A phenylalanine on a strand near the C-terminus marked the site studied here, on an acetyltransferase (GNAT) domain-containing protein from Psychroflexus. The binder was a helical minibinder of 66 residues. All structures and outcomes were computed, so every shift in binding described below is a prediction that no experiment has checked.

Target sequence: MKILPISAKECLPLRQEVLRNGKDFSFCKFKGDTLNNACHLGAFKQQNLVGIVSLFETKLTHFKTASQYQLRGMAISPKFQNHGIGKSLLIAAENWLIKKQIELVWCNARTSALDFYKKQHYQSLGEEFQIEGVGPHFKLYKFL

Starting binder: NLSRSESAELLLIQFEQAASQGYIRPGQRERWLRIGRTLGASEADLARFDRMLRPVEERSERLARR

Here is the predicted structure of the unmutated complex.
Amino acid sequence: MKILPISAKECLPLRQEVLRNGKDFSFCKFKGDTLNNACHLGAFKQQNLVGIVSLFETKLTHFKTASQYQLRGMAISPKFQNHGIGKSLLIAAENWLIKKQIELVWCNARTSALDFYKKQHYQSLGEEFQIEGVGPHFKLYKFL
Amino acid sequence: NLSRSESAELLLIQFEQAASQGYIRPGQRERWLRIGRTLGASEADLARFDRMLRPVEERSERLARR
Repeated sequence: MKILPISAKECLPLRQEVLRNGKDFSFCKFKGDTLNNACHLGAFKQQNLVGIVSLFETKLTHFKTASQYQLRGMAISPKFQNHGIGKSLLIAAENWLIKKQIELVWCNARTSALDFYKKQHYQSLGEEFQIEGVGPHFKLYKFL
Repeated sequence: NLSRSESAELLLIQFEQAASQGYIRPGQRERWLRIGRTLGASEADLARFDRMLRPVEERSERLARR
């Protein structure tokens, strides 16, 4: 398995399938997708893209003075769930951020994914909240 | 919005969890101390963080050599 930088456009099919219930690509684009300081990573098995994650320079207001990135769009192909791909993508994302001297990563994680992130030493901040049309989430953070 | 001292306290929680787990990444102690300084942690807090993490770092480095 290889993890490589990819374009925002290459993320769209998995975002569509896994995160947006097959909705049109216009619902699958993230703000900042094409900015120079954005990063998109893809996990490949034998040339097949099987997982993605994206990183954006977006501040969480609780950490005003730390350099920060938001992690969004963690998505694994259903055929390859429970193969450690999510963990590998998260480690690669964190290493990319460390090389850029980024101090903090944060995300809005589905409550169903909370245990995954906690095992990777993310901490919850505040209480569970609803994202309309998506479901319950926690705000998570990790100092790098 | 959290104050700088409140943000430093959240970092301390993460320091304590790393100490409990007995492992940190190479260079992580220095990065976390720098972040704590940026967040406005006092020199006393920074010294406490340093004392807490040095044995964890030494153990982590010994394990990495094996």

In the starting model, that phenylalanine, the target's Phe143, lay against Leu11 and Gln14 from the binder's first helix and Ile35 and Leu39 from its second. The binder's N-terminal end met a target loop running from Thr61 to Thr65. Each variant was compared with its parent, the best design at that point. Below, residues numbered up to 60 belong to the binder, and higher numbers to the target.

## Variant 1: positions 31 and 39

Arg31Phe + Leu39Gln ranked lower than the parent, the starting design. On helix 2, Arg31 had rested against the target's Ile98 and hydrogen-bonded to the backbone of Leu144, while Leu39 had touched Phe143. Phenylalanine cannot donate that bond, and glutamine is a more polar neighbour for an aromatic ring. Either could have mattered, but the variant could not be placed on the target with confidence.

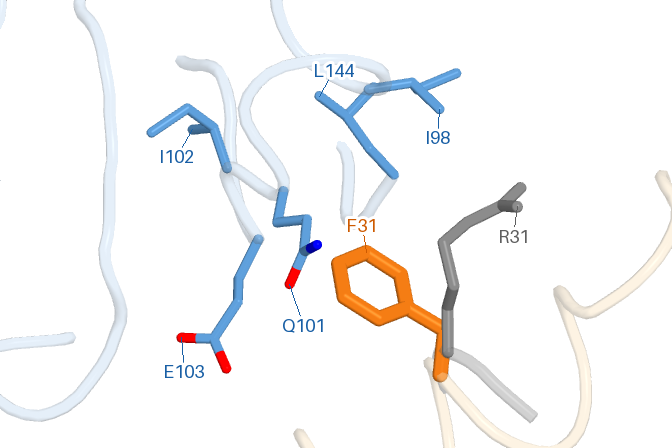
Arg31Phe near the target's Ile98, Glu103 and Leu144, with the old side chain gray, the new one orange and target residues blue. Dashes in these pictures mark polar contacts in a single prediction; the discussion ignores those that don't recur across predictions.

## Variant 2: positions 2, 4 and 35

Leu2Glu + Arg4Asn + Ile35Arg was expected to hurt binding. In the parent, Leu2 in the N-terminal loop lay on the target's His62, Arg4 grazed Thr65, and Ile35 fitted against Glu103 and Phe143. Two nonpolar contact residues became charged at once, a plausible cost. No reliable complex emerged to show which replacement was responsible.

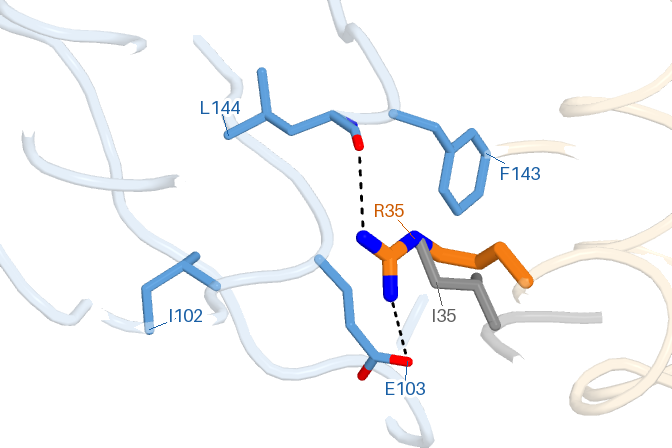
Ile35Arg beside the target's Ile102, Glu103, Phe143 and Leu144.

## Variant 3: positions 4 and 14

With Arg4Lys + Gln14Gly, the design ranked lower. Lysine kept the charge at a position that only brushed the target's Thr65. Glycine, however, removed a side chain that both packed against Phe143 and hydrogen-bonded to its backbone, and glycine also tends to loosen helices. That made position 14 the likelier cause, although it was not tested alone and the variant's pose was uncertain.

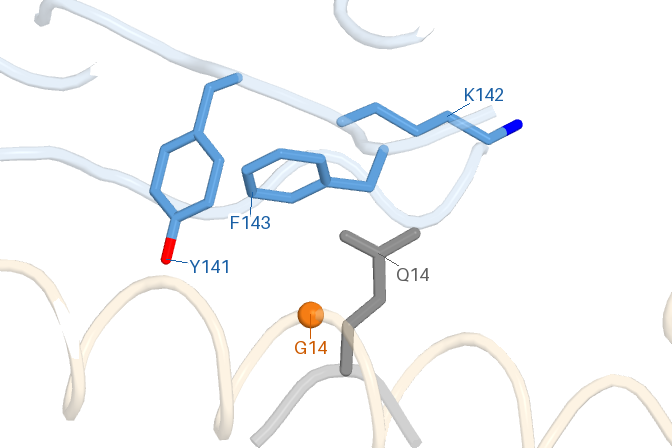
Gln14Gly next to the target's Tyr141, Lys142 and Phe143.

## Variant 4: positions 17, 21 and 25

Gln17Glu + Gln21Pro + Arg25Leu ranked below the parent and gave no dependable binding geometry. Gln17 and Gln21, late in helix 1, had hydrogen-bonded to the target's Gln123 and His121, respectively. Arg25, in the following loop, had formed a salt bridge with Glu94 while sitting near the like-charged Lys142. Leucine would remove that repulsion but also the salt bridge, and proline might have distorted the helix end.

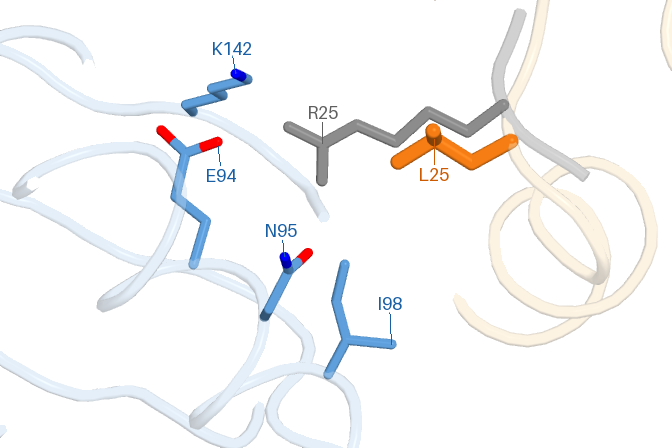
Arg25Leu among the target's Glu94, Asn95, Ile98 and Lys142.

## Variant 5: position 2

Leu2Lys left the ranking about where it was. The leucine had leaned on the target's His62, whereas the lysine found no lasting partner. Elsewhere, the backbone of Leu10 gained a hydrogen bond to Tyr141. Either the leucine's packing was worth little or the new bond made up for it. The parent was kept.

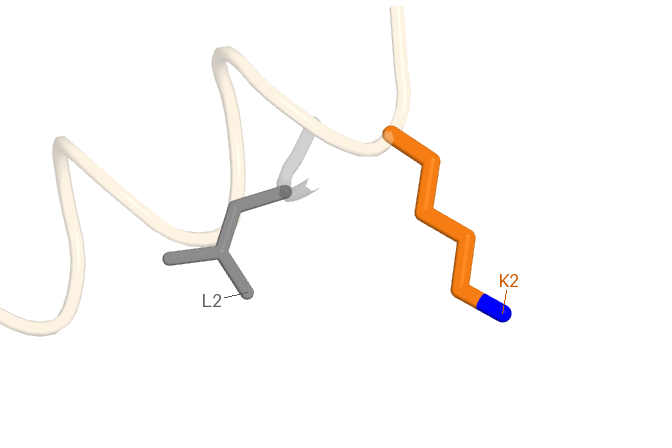
Leu2Lys, with the old binder laid onto the new pose and no target residue near enough to draw.

## Variant 6: position 35

On its own, Ile35Lys was expected to hurt. Isoleucine had offered a compact, branched surface to the target's Phe143 and Glu103. A lysine might seem a natural partner for the glutamate, yet no convincing pose was found. The position probably needed nonpolar packing more than an opposite charge, a reading that also fitted the arginine in variant 2.

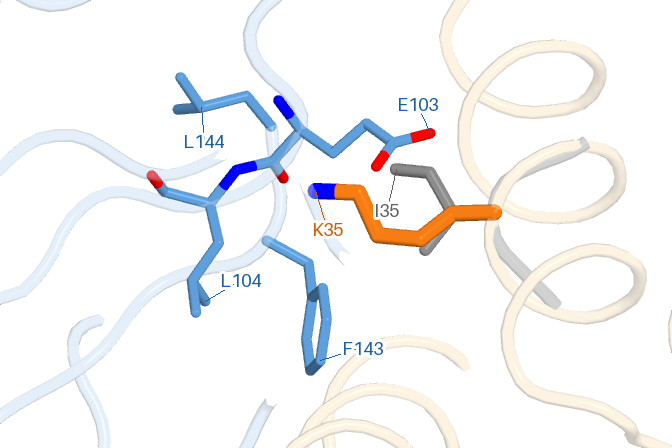
Ile35Lys, laid onto the parent's pose, near the target's Glu103, Leu104, Phe143 and Leu144.

## Variant 7: positions 11 and 25

The pair Leu11Gln + Arg25Phe ranked lower. Leu11 had been part of the nonpolar cover over the target's Phe143, and glutamine put an amide there. Phenylalanine at 25 could not pair with Glu94 as arginine had. With the complex poorly defined, both remained possible explanations.

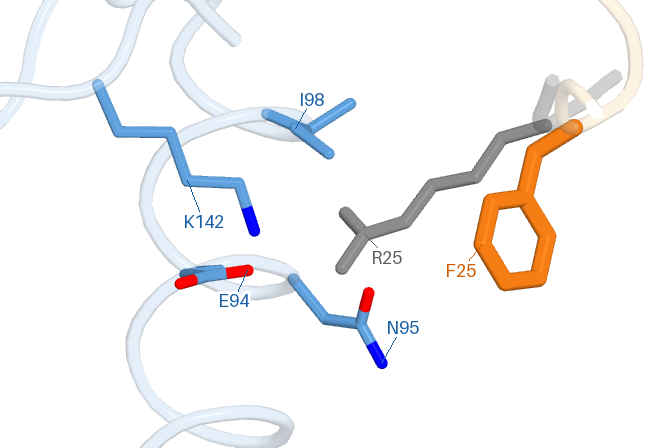
Arg25Phe, laid onto the parent's pose, near the target's Glu94, Asn95, Ile98 and Lys142.

## Variant 8: positions 10, 25 and 34

Leu10Tyr + Arg25Tyr + Arg34Pro was also expected to hurt, and its placement was unresolved. Leu10 had nestled against the target's Phe63 and Tyr141, where a tyrosine may have been too bulky. Position 25 again lost the charge that paired with Glu94. Arg34 had no regular target contact, but a proline within helix 2 could have disturbed the residues that did.

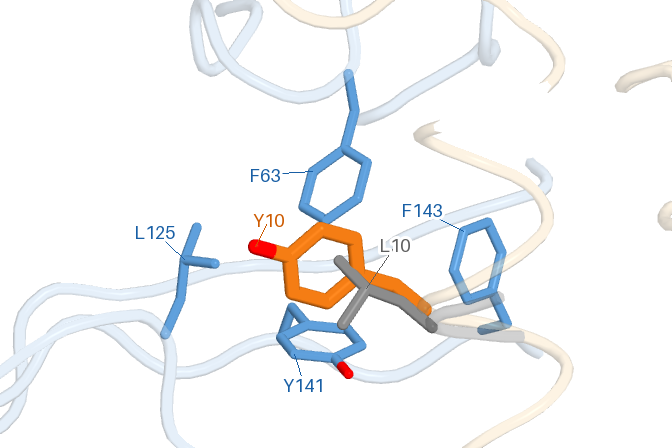
Leu10Tyr among the target's Phe63, Leu125, Tyr141 and Phe143.

## Variant 9: positions 31 and 39

Arg31Glu + Leu39Met ranked lower than the parent. Methionine was a mild substitute for the leucine on the target's Phe143. Glutamate was more drastic, reversing the charge at 31 and lacking a donor for the backbone of Leu144. No trustworthy pose was obtained, and since positions 31 and 39 had again changed together, their effects could not be separated.

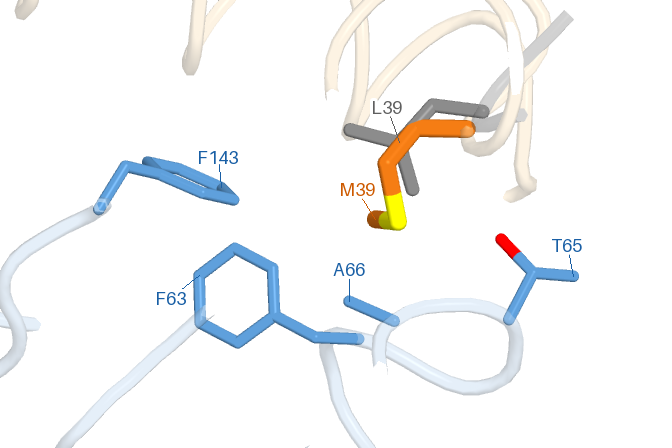
Leu39Met, laid onto the parent's pose, beside the target's Phe63, Thr65, Ala66 and Phe143.

## Variant 10: position 7

Ser7Gln ranked higher and became the new parent. Early in helix 1, serine had hydrogen-bonded to the backbone of the target's His62. Glutamine gave up that bond and lay against Phe63 instead. Its longer side chain apparently reached an aromatic surface that was worth more than the serine's bond.

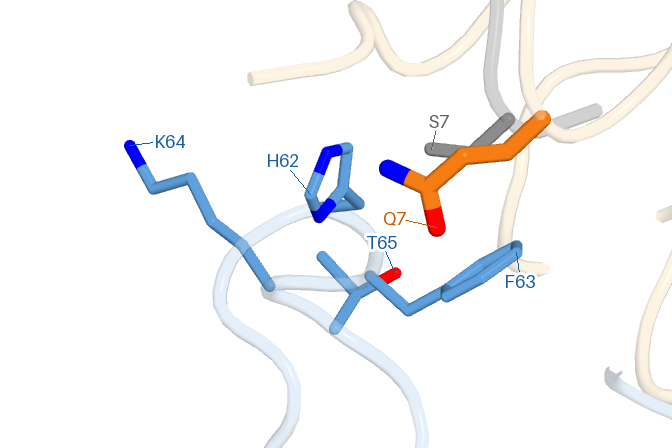
Ser7Gln along the target's His62, Phe63, Lys64 and Thr65.

## Variant 11: positions 4 and 15

Arg4Leu + Phe15Ile was expected to help by a large margin, and both replacements were carried forward. Where arginine had barely reached the target's Thr65, leucine packed against it, and the binder's Thr38 picked up contact with the same residue. Threonine's methyl group is a reasonable partner for leucine. Position 15 made no consistent target contact before or after, so the visible gain lay at position 4, although Ile15 may have contributed through the binder's own packing.

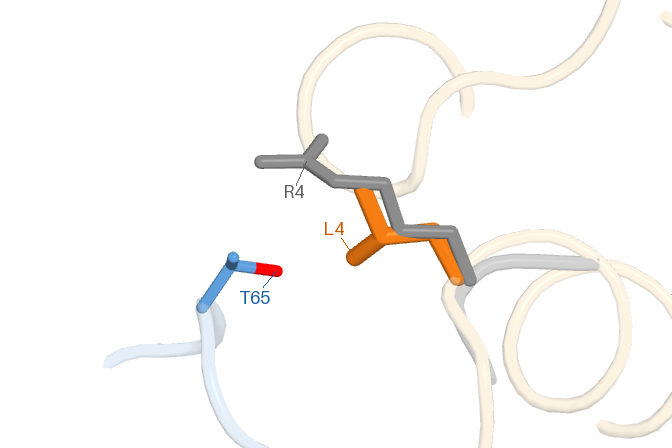
Arg4Leu beside the target's Thr65.

## Variant 12: positions 32 and 49

Trp32Leu + Phe49Tyr ranked about level with the new parent and was not retained. Trp32, on helix 2, had both touched the target's Phe143 and hydrogen-bonded to its backbone; leucine kept only the packing. Position 49, on helix 3, stayed off the interface.

Elsewhere, Leu10 gained contact with Leu125 and a bond from its backbone to Tyr141, and Gln14 settled against Gln123. Gln28 lost its hydrogen bond to the backbone of Leu144, and Thr38 left Thr65. The gains and losses seemed to cancel.

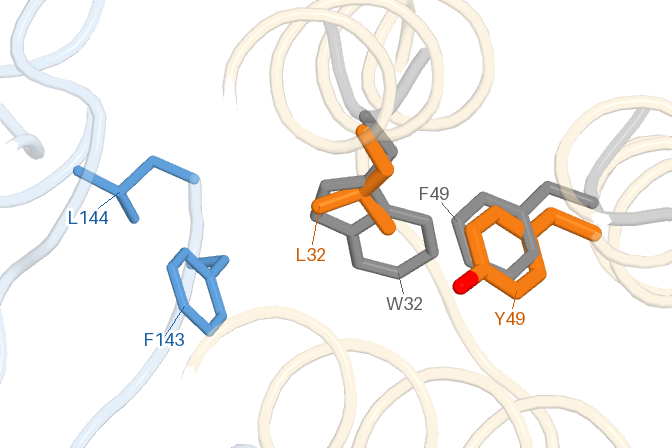
Trp32Leu and Phe49Tyr, shown with the target's Phe143 and Leu144.

## Variant 13: positions 14 and 32

Gln14Leu + Trp32Tyr ranked far lower, with no credible pose. Both original side chains had hydrogen-bonded to the backbone of the target's Phe143. Leucine cannot do so, and tyrosine holds its donor in a different place from tryptophan. Because variant 12 had tolerated losing the bond from position 32, suspicion fell on Gln14, though a poor fit of the tyrosine was not excluded.

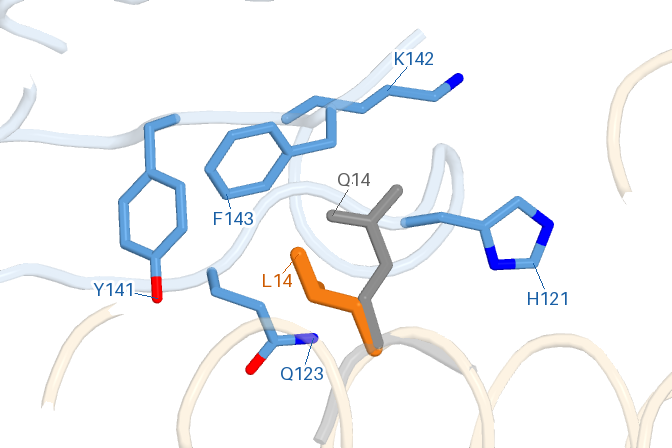
Gln14Leu near the target's His121, Gln123, Tyr141, Lys142 and Phe143.

## Variant 14: positions 32 and 60

Trp32Leu + Ser60Asn made no appreciable difference to the ranking, so the parent stayed. Leu32 again packed on the target's Phe143 without the backbone bond, and position 60, on helix 3, had no stable target contact in either form. As before, Leu10 gained its contacts with Leu125 and Tyr141, and Gln28 lost its bond to Leu144. This time Gln17 came to rest on Gln123. The recurring pattern suggested that the smaller residue at 32 let the interface resettle slightly.

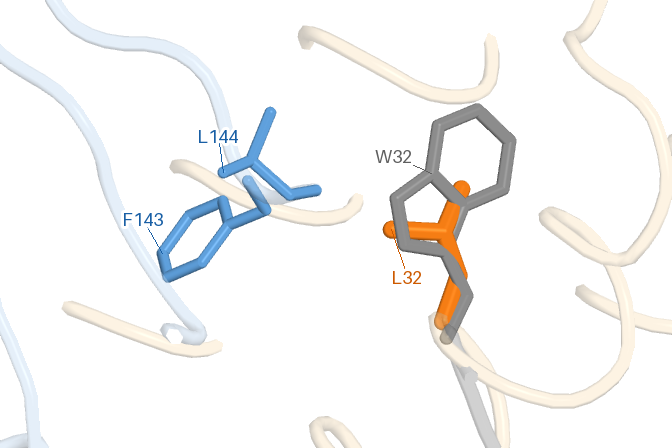
Trp32Leu beside the target's Phe143 and Leu144.

## Variant 15: positions 7 and 35

Gln7Lys + Ile35Ala was expected to hurt badly. Lysine only skimmed the target's His62 and Phe63, where glutamine had packed on Phe63. Alanine still touched Phe143 but no longer reached Glu103.

The binder's N-terminal end also lost its hold: Asn1 left Lys64, Leu2 lost a backbone-to-backbone hydrogen bond with His62, and Leu4 left Thr65. New contacts from Leu10 to Tyr141, Ile13 to Gln123 and Thr38 to Glu103 did not compensate. Release of that target loop probably accounted for much of the drop, but neither replacement was isolated.

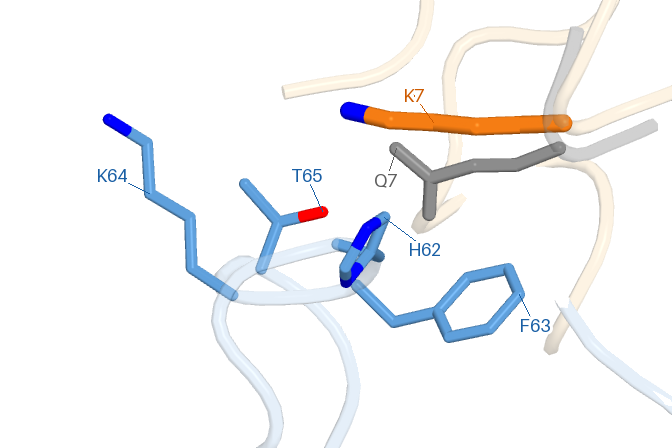
Gln7Lys along the target's His62, Phe63, Lys64 and Thr65.

## Variant 16: position 60

Ser60Asn alone ranked much the same as the parent and was set aside. Neither small polar residue engaged the target from helix 3, consistent with the neutral result.

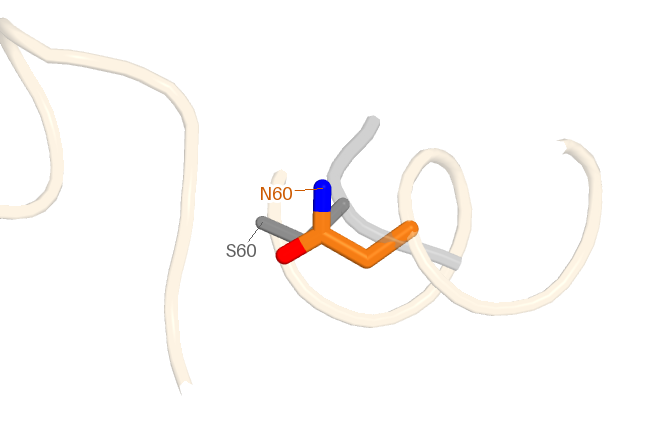
Ser60Asn, with no target residue close enough to appear.

## Variant 17: positions 32, 49 and 60

Trp32Leu + Phe49Tyr + Ser60Asn ranked higher, and all three replacements were kept. Leu32 retained packing on the target's Phe143 without the hydrogen bond, while Tyr49 and Asn60 made no sustained target contact. Leu10 gained Leu125 and the bond to Tyr141, and Gln14 gained Gln123; the Gln28 bond to Leu144 and the Thr38 contact with Thr65 were lost. These same shifts had accompanied a neutral result in variant 12, so the contacts did not explain the improvement, which belonged only to the combination.

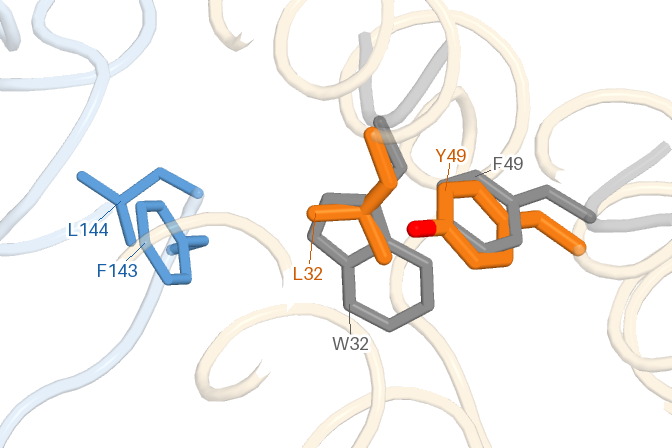
The Trp32Leu and Phe49Tyr replacements of this variant, with the target's Phe143 and Leu144.

## The resulting design

Variant 17 was the best overall. It carried Arg4Leu + Ser7Gln + Phe15Ile + Trp32Leu + Phe49Tyr + Ser60Asn, ranked far higher than the starting design, and had a confidently predicted interface.

Final binder: NLSLSEQAELLLIQIEQAASQGYIRPGQRERLLRIGRTLGASEADLARYDRMLRPVEERNERLARR

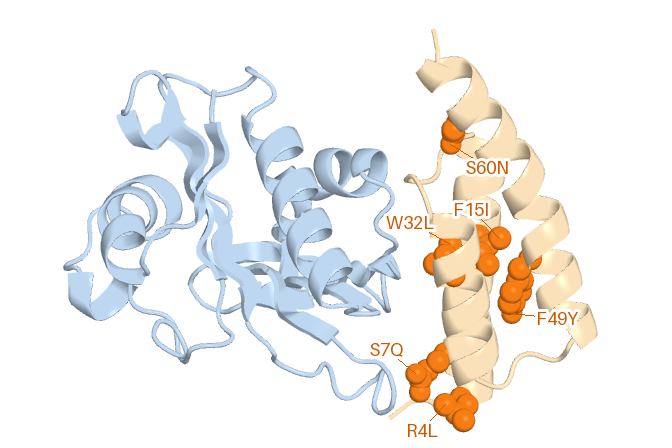
The whole final complex, with the target pale blue, the binder pale orange and side chains that differ from the start as orange spheres.

## What the predictions favored

The predictions favored nonpolar cover for the target's Phe143, supplied by binder Leu11, Leu32, Ile35 and Leu39, with Leu10 against neighbouring Phe63, Leu125 and Tyr141. They also favored polar side chains able to reach the target's backbone: Gln14 and Gln28 at Phe143, and Arg31 at Leu144. At the loop, the preferred design had an uncharged Gln7 on Phe63, Leu4 on Thr65 and the backbone of position 2 bonded to His62. Along the other edge, it kept Gln17 on Gln123, Gln21 and Tyr23 on His121, and a positive Arg25 paired with Glu94.

The clearest thing to avoid was lysine at 35, despite the nearby glutamate. Replacing Leu10, Leu11, Gln14, Arg25, Arg31 or Leu39, putting lysine at 7, or adding proline to a helix was also disfavored, though only ever alongside other changes. Positions 2 and 60 tolerated the single replacements tried, and leucine could stand in for tryptophan at 32.